Substitutions in a nanobody directed at a TonB C-terminal domain-containing protein

The target, from a Verrucomicrobiota bacterium: MAGNISKRGVAAVNAVGTPLGRYEKSVYDAIGKRWYALCDANRDRVDIGTVHVQFVVAPDGKINDIKVTSGGTSESFANLCLQSVQDAKPEAIPEDVMAILPAQGLPGEVSFTGFQNP

The starting nanobody: EVQLQASGGGLVQAGGSLRLSCAASRSLLDFFVTGWYRQAPGKQRELVASILRNDMTDYPDSVKGRFAISRDNAENTVYLQMNSLKPEDTAVYYCNTIDDDLRHFWGQGTQVTVSS

Co-folded model of the target and the binder:
């Protein structure tokens, strides 16, 4: 394994204990699945460091407004992390969660940490 | 459980400003959404501003550009800055939080009256 993905935000989310937490976990799992696959296929692009990405999950599950907010890594690694968020395909936001959200959807953040010693 | 105490209401002339405050008995970051609602006599309660844990805000068109919600996390307080007030903004204003279980918690209201 070339690195870690982690969720940023308030740790009050019990990933399986609340409707919001369950949906958030499903989003991060979808992103993580892509990231680990991309890292495995592109080991030469994995760099030591952490990339932070912000995004908004639209009501239909499409990830929009993707922004790299900080990094200390190569541009190639940052682009690989960005691609994993772009390629993720989360499920639509459940109606009960969507009812309390802004029209643009659910904001999220993810951190990708790369290791050089696979 | 959270107790919410709204204050800052009053009488103001049209075109004026007011700032409402809502003090919470615990950290507002424990809640997914915090917001302000209002209810005029004979009307349904309506959302006028919300702020998510991540600071994303939302407003209906009727107040967009005139009202601003903000949160002071150190003081467990959410604010509603109301500018360019109109007589139709006259209502009782309530603060509200929503947790990760999508449960609503309401404060007592504060009256805002805008005279022409």
């Amino acid at each position: 394994m070339a690195g870690n993905i982690s969720k940023r935000g308030v740790a009050a989310v019990n990933a399986v204990g609340t409707p919001l937490g369950r949906y958030e976990k499903s989003v991060y799992d979808a992103i993580g699945k892509r990231w680990y696959a991309l890292c495995d296929a592109n080991r030469d692009r994995v760099d030591i460091g952490t990339v932070h990405v912000q995004f908004v999950v639209a009501p239909d599950g499409k990830i929009n407004d993707i922004k790299v907010t900080s990094g200390g890594t190569s541009e190639s690694f940052a682009n690989l992390c960005l691609q994993s968020v772009q390629d993720a395909k989360p499920e639509a936001i459940p109606e009960d969660v969507m009812a309390i959200l802004p029209a643009q959807g659910l904001p999220g953040e993810v951190s990708f940490t790369g290791f050089q010693n696979p | 459980e959270v107790q919410l105490q709204a204050s800052g209401g009053g009488l103001v002339q049209a075109g004026g400003s007011l700032r409402l405050s809502c003090a919470a008995s615990r950290s507002l970051l424990d809640f997914f959404v915090t917001g302000w609602y209002r209810q005029a006599p004979g009307k349904q309660r309506e959302l006028v501003a919300s702020i998510l844990r991540n600071d994303m805000t939302d407003y209906p068109d009727s107040v967009k550009g005139r009202f601003a919600i903000s949160r002071d996390n150190a003081e467990n307080t959410v604010y509603l800055q109301m500018n360019s007030l109109k007589p139709e903004d006259t209502a009782v204003y309530y603060c509200n939080t929503i947790d990760d279980d999508l449960r609503h918690f309401w404060g007592q209201g504060t009256q805002v009256t805008v005279s022409s």

The binder's CDR1 places Phe32 against target Leu20, Ile100, Leu101 and Leu106. CDR2 covers the target's Pro102 and Pro107, while CDR3 lies along the helices bearing target Pro19 and Ile100. Numbering is sequential along each chain, with no antibody scheme. All structures and binding effects here are computed, and none is measured. Each round modifies the incumbent, the best design so far, and every substitution is in the binder.

Round 1. Leucine in place of Asp100, in CDR3, is predicted to be strongly unfavorable for binding. The aspartate rests against target Thr18 and Leu20, whereas the variant cannot be placed reliably. A hydrophobic neighbor does not guarantee a home for leucine; the short, polar side chain may help shape the loop. Asp100 stays.

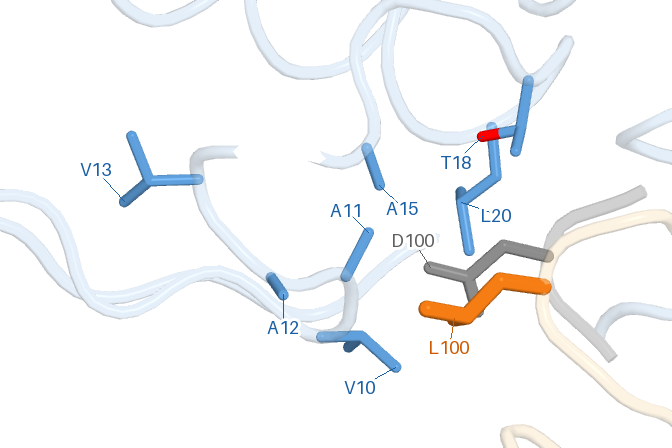
Leucine in place of Asp100 near target Thr18 and Leu20, with the old side chain gray, the new one orange and target residues blue. Here and below, any dashes link polar atoms that lie close in one sampled model; the discussion ignores those that don't recur across predictions.

Round 2. With arginine in place of Val33, in CDR1, modelled engagement of the target intensifies. Valine only grazes target Ile100, but the longer arginine hydrogen-bonds to its backbone. Even a hydrophobic residue offers a polar main chain, and reaching it probably explains the gain. This variant becomes the incumbent.

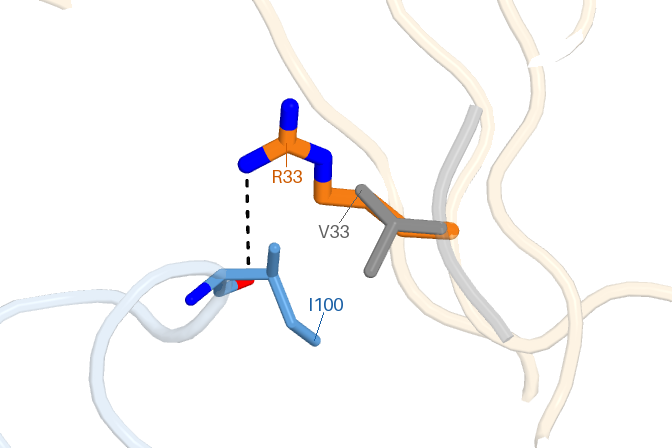
Arginine in place of Val33, beside target Ile100.

Round 3. Glutamine in place of Phe32, together with threonine in place of Asp58 in CDR2, brings a steep decline in predicted affinity. Phe32 had occupied the target's hydrophobic patch and Asp58 had touched target Pro102; now no dependable complex emerges. An amide may suit that patch poorly, but the two effects cannot be separated. Neither substitution is kept.

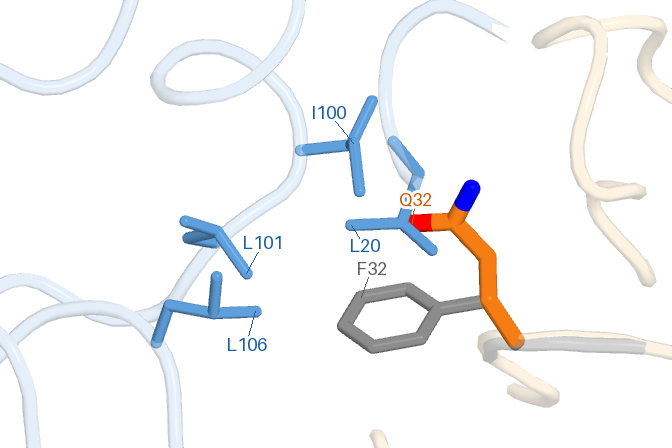
Glutamine in place of Phe32, overlaid on the earlier pose with target Leu20, Ile100, Leu101 and Leu106.

Round 4. Glutamate in place of Asp100, with isoleucine in place of Leu102, is computed to be unfavorable. Glutamate keeps target Thr18 and Leu20, adds Ala11 and Ala15, and hydrogen-bonds to the Ala12 backbone. Leucine had spanned target Pro19, Asp96, Val97 and Ile100, of which isoleucine retains only Ile100. Binder Phe32, Arg53 and Asn54 gain target Val10, while Phe32 loses target Leu106 and Asn54 loses target Pro107. The new contacts apparently fail to repay the old, though neither substitution alone can be blamed. The incumbent stands.

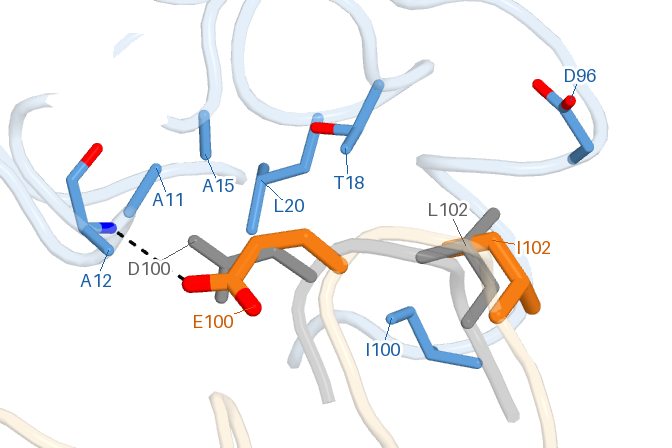
Glutamate in place of Asp100 and isoleucine in place of Leu102, with target Ala12, Thr18, Leu20, Asp96 and Ile100.

Round 5. Valine in place of Phe32 strengthens predicted engagement. It keeps target Leu20 and Ile100 but gives up Leu101 and Leu106, and binder Met56 gains contact with target Pro102. A smaller hydrophobic side chain may let the neighboring loops settle better. Val32 joins Arg33 in the incumbent.

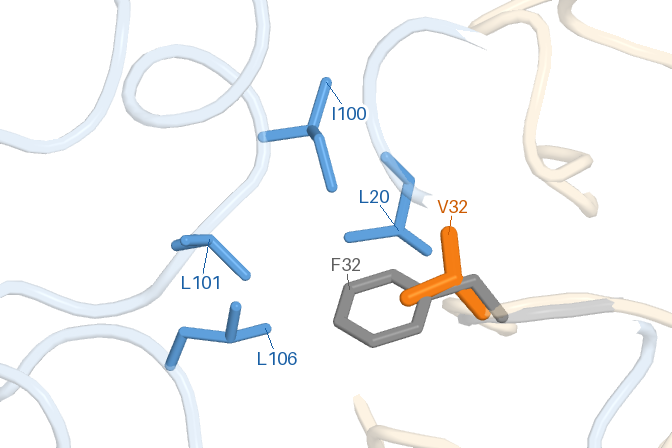
Valine in place of Phe32, with target Leu20, Ile100, Leu101 and Leu106.

Round 6. For tyrosine in place of Leu102, expected affinity falls far below the incumbent's. Leucine fits among target Pro19, Asp96, Val97 and Ile100, while the tyrosine variant has no credible pose. The rigid ring is probably too large for this space between helices. Leucine is retained.

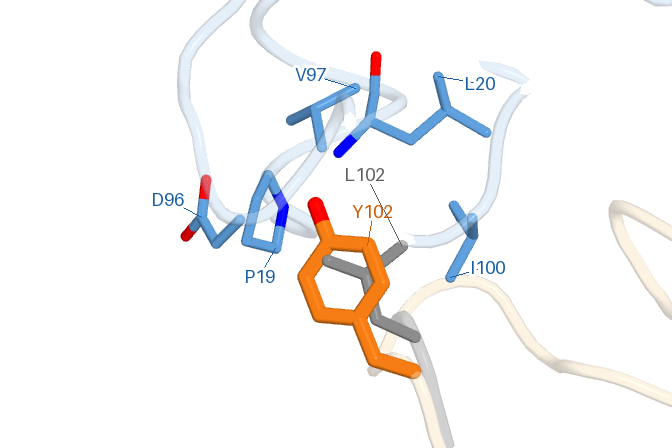
Tyrosine in place of Leu102, with target Pro19, Asp96, Val97 and Ile100.

Round 7. Tyrosine in place of Arg53, in CDR2, is unfavorable for predicted binding. Arginine has no persistent partner, whereas tyrosine touches target Val10 and Pro107 and hydrogen-bonds to the Pro107 backbone. Binder Met56, however, loses Pro107. That exchange does not clearly explain the decline, and the substitution is dropped.

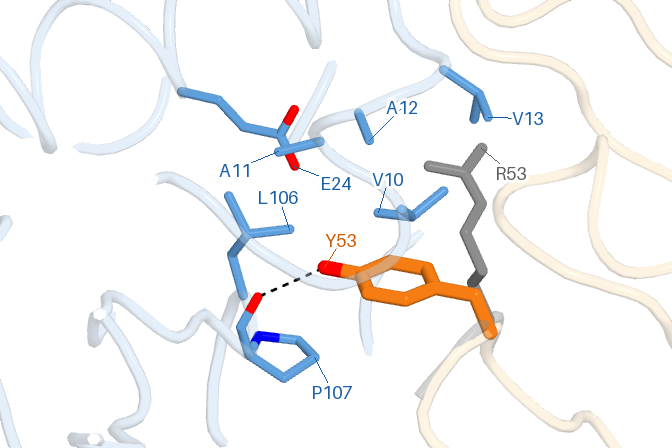
Tyrosine in place of Arg53, with target Val10, Glu24 and Pro107.

Round 8. With phenylalanine in place of Asn54, in CDR2, computed engagement persists essentially unchanged. Asparagine touches only target Pro107; the ring extends along the strand to Gly108 and Glu109. Binder Asp100 gains a backbone-to-backbone hydrogen bond with target Leu20 but nears the like charge of target Glu24, and binder Val32 loses target Ile100. Gains and costs may cancel. The incumbent keeps Asn54.

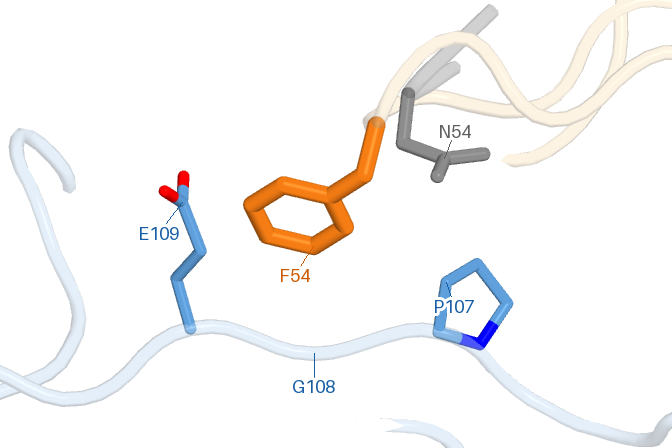
Phenylalanine in place of Asn54, along target Pro107, Gly108 and Glu109.

Round 9. Methionine in place of Arg53 causes a large drop in modelled affinity. Unlike the loosely engaged arginine, it settles against target Val10. Binder Val32 also gains Val10 and loses target Ile100, while binder Asp100 trades target Leu20 for a hydrogen bond to the Ala12 backbone. As in round 4, a shift toward the target's N-terminal segment seems a poor exchange. Arg53 stays.

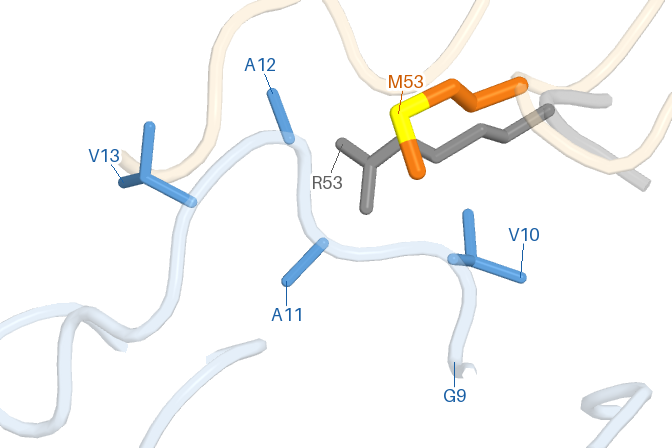
Methionine in place of Arg53, beside the target segment from Gly9 to Val13.

Round 10. Lysine in place of Leu52, in CDR2, is expected to be highly unfavorable. The incumbent's leucine nestles against target Leu101, Pro102 and Pro107, and with lysine no convincing complex forms. These nonpolar side chains offer nothing to compensate a buried charge, which is the likely difficulty. Lysine is rejected.

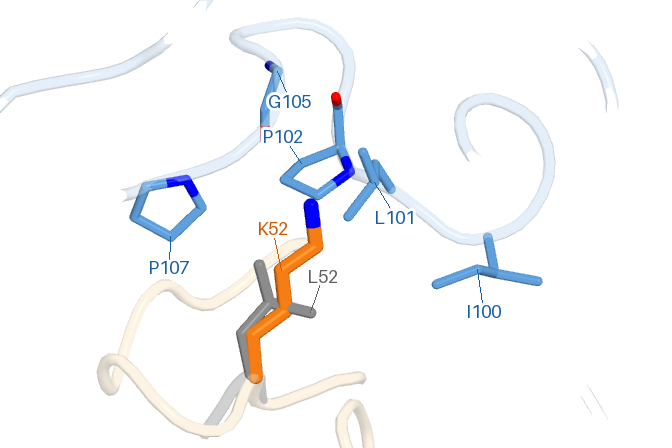
Lysine in place of Leu52, overlaid on the earlier pose with target Leu101, Pro102 and Pro107.

Round 11. With tyrosine in place of Arg53 and glutamine in place of Asp101, in CDR3, predicted engagement wanes sharply. This time tyrosine touches target Leu20 and hydrogen-bonds to Glu24. Aspartate had rested on target Thr18, but glutamine only brushes Gly17, Thr18 and Pro19. Binder Val32 and Arg33 both lose target Ile100, and binder Asn54 loses target Pro107. Tyrosine alone costs less in round 7, so glutamine appears to add harm in this pairing. Both are discarded.

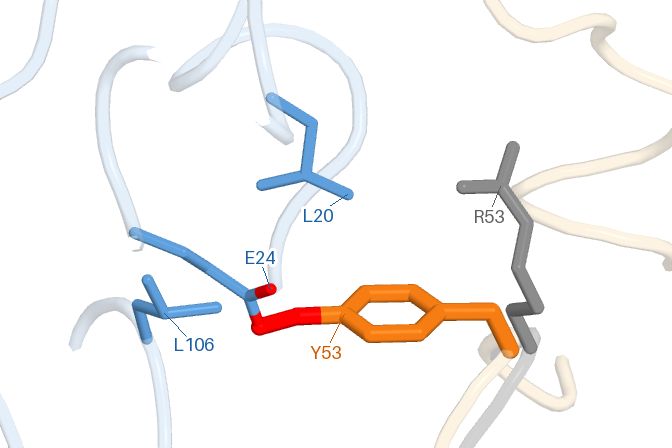
Tyrosine in place of Arg53, with the old binder overlaid on the new pose near target Leu20, Glu24 and Leu106.

Round 12. Lysine in place of both Arg33 and Arg53 leaves computed affinity far below the incumbent's. The variant has no trustworthy pose, so nothing can be seen to replace the bond from Arg33 to the target's Ile100 backbone. Charge is conserved, suggesting that arginine's reach or its broad hydrogen-bonding group matters at one position or both. Both arginines remain.

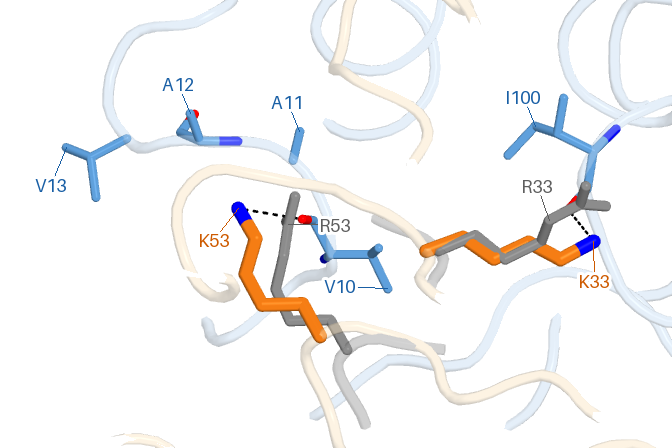
Lysine in place of Arg33 and Arg53, with target Ile100 and Val10 to Val13.

Round 13. Histidine in place of Arg33 is very unfavorable for modelled binding. Like the original valine, it merely skims target Ile100, and the backbone hydrogen bond disappears. Binder Arg53 and Asn54 shift onto target Val10, while CDR3 loses contacts with target Thr18, Leu20 and Val97. Histidine is probably too short for a bond that helps seat the whole binder. The incumbent is unchanged.

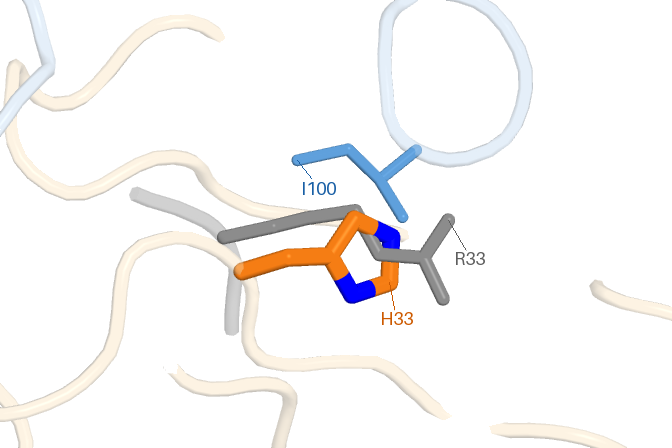
Histidine in place of Arg33, beside target Ile100.

Round 14. With glutamate in place of Arg53, expected engagement weakens greatly, and no reliable pose is found. Since the arginine has no lasting contact, no particular lost bond explains this. Neutral replacements also fare worse, so a positive charge may be useful near target Glu24, which glutamate would repel. Arginine is kept.

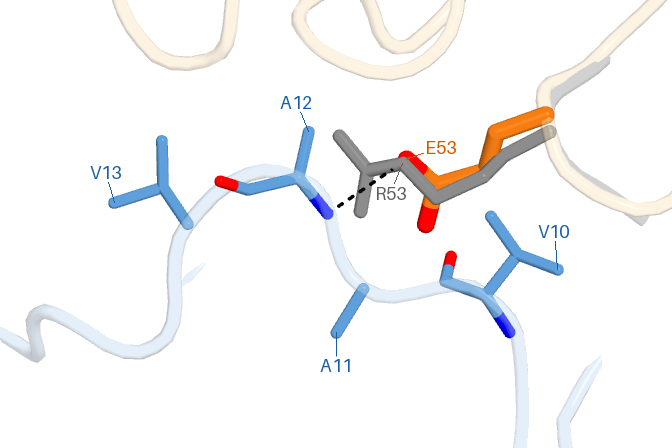
Glutamate in place of Arg53, near target Val10 to Val13.

Round 15. Methionine in place of Leu52, with phenylalanine in place of Asn54, improves predicted affinity over the incumbent. Methionine keeps leucine's partners, target Leu101, Pro102 and Pro107. Phenylalanine extends from target Pro107 to Gly108, Glu109 and the target's Gln54. Binder Arg53 now forms a salt bridge with target Glu24, and binder Arg33 gains target Pro102. Binder Met56 trades Pro102 for target Gln104, and binder Val32 loses target Ile100. Phenylalanine alone is neutral in round 8, so the flexible methionine seems to help, although it may need the ring beside it. Both enter the incumbent.

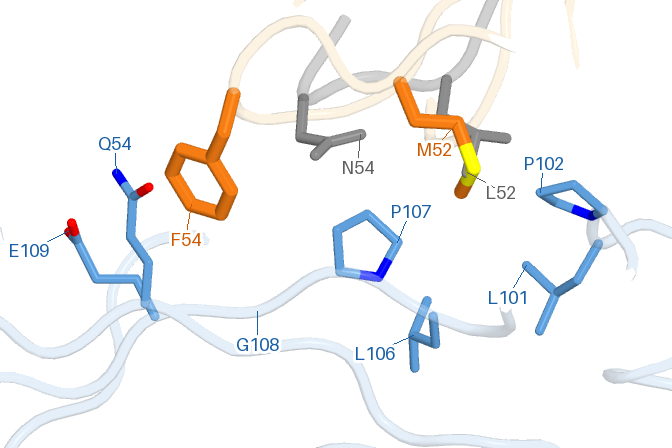
Methionine in place of Leu52 and phenylalanine in place of Asn54, with target Gln54, Leu101, Pro102 and Pro107 to Glu109.

Round 16. Glycine in place of Leu102 is predicted to be severely unfavorable. Without a side chain, the position abandons target Pro19, Asp96 and Val97 and scarcely reaches Ile100. Binder Met56 regains target Pro102, but binder Asp100 loses target Leu20, including their backbone hydrogen bond, and binder Asp101 loses target Thr18. Leucine appears to anchor the rest of CDR3, and it stays.

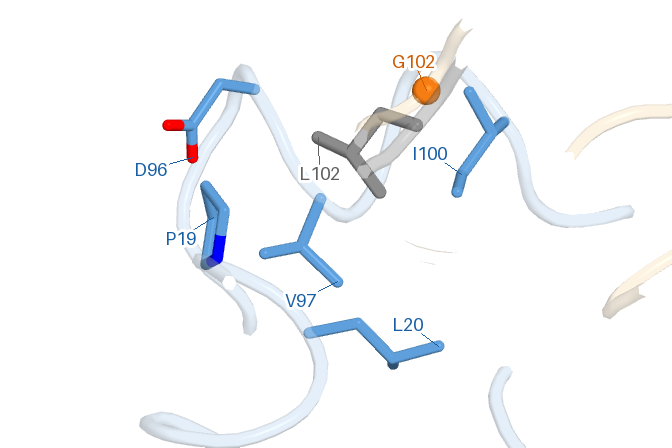
Glycine in place of Leu102, with target Pro19, Asp96, Val97 and Ile100.

The best design overall is that of round 15, carrying Val32, Arg33, Met52 and Phe54. Its interface is modelled with confidence, and its predicted binding is far better than that of the starting nanobody.

Its sequence: EVQLQASGGGLVQAGGSLRLSCAASRSLLDFVRTGWYRQAPGKQRELVASIMRFDMTDYPDSVKGRFAISRDNAENTVYLQMNSLKPEDTAVYYCNTIDDDLRHFWGQGTQVTVSS

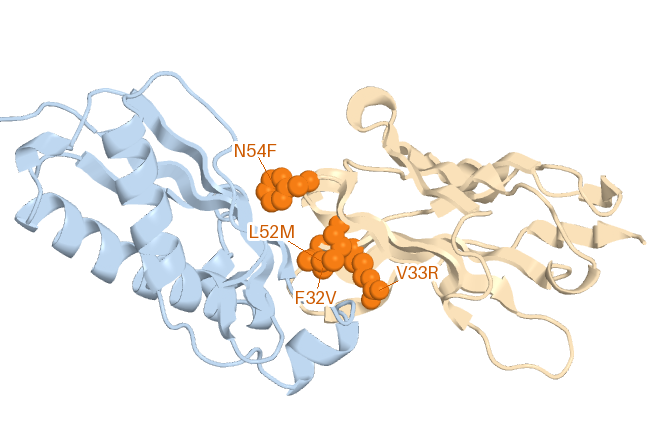
The final complex, with the target pale blue, the binder pale orange and side chains that differ from the start as orange spheres.

For this target, the predictions favor well-fitted hydrophobic side chains supported by arginines. Binder position 102 calls for leucine among target Pro19, Asp96, Val97 and Ile100, and position 32 for a small hydrophobic residue against target Leu20. Position 52 suits a flexible, nonpolar chain over target Leu101, Pro102 and Pro107; methionine there does best with Phe54 lying along the adjoining strand. Binder Arg33 reaches the backbone of target Ile100, and Arg53, though unpartnered in earlier designs, ends up engaging target Glu24 and the Pro107 backbone. Binder Asp100 and Asp101 are best left beside target Thr18.

The predictions disfavor charge at binder position 52, leucine at 100, tyrosine or glycine at 102, and every tested replacement for either arginine. New contacts around target Val10 and Ala12 repeatedly accompany weaker predicted binding, so they are not worth the loss of contacts with the target's helices and Pro107.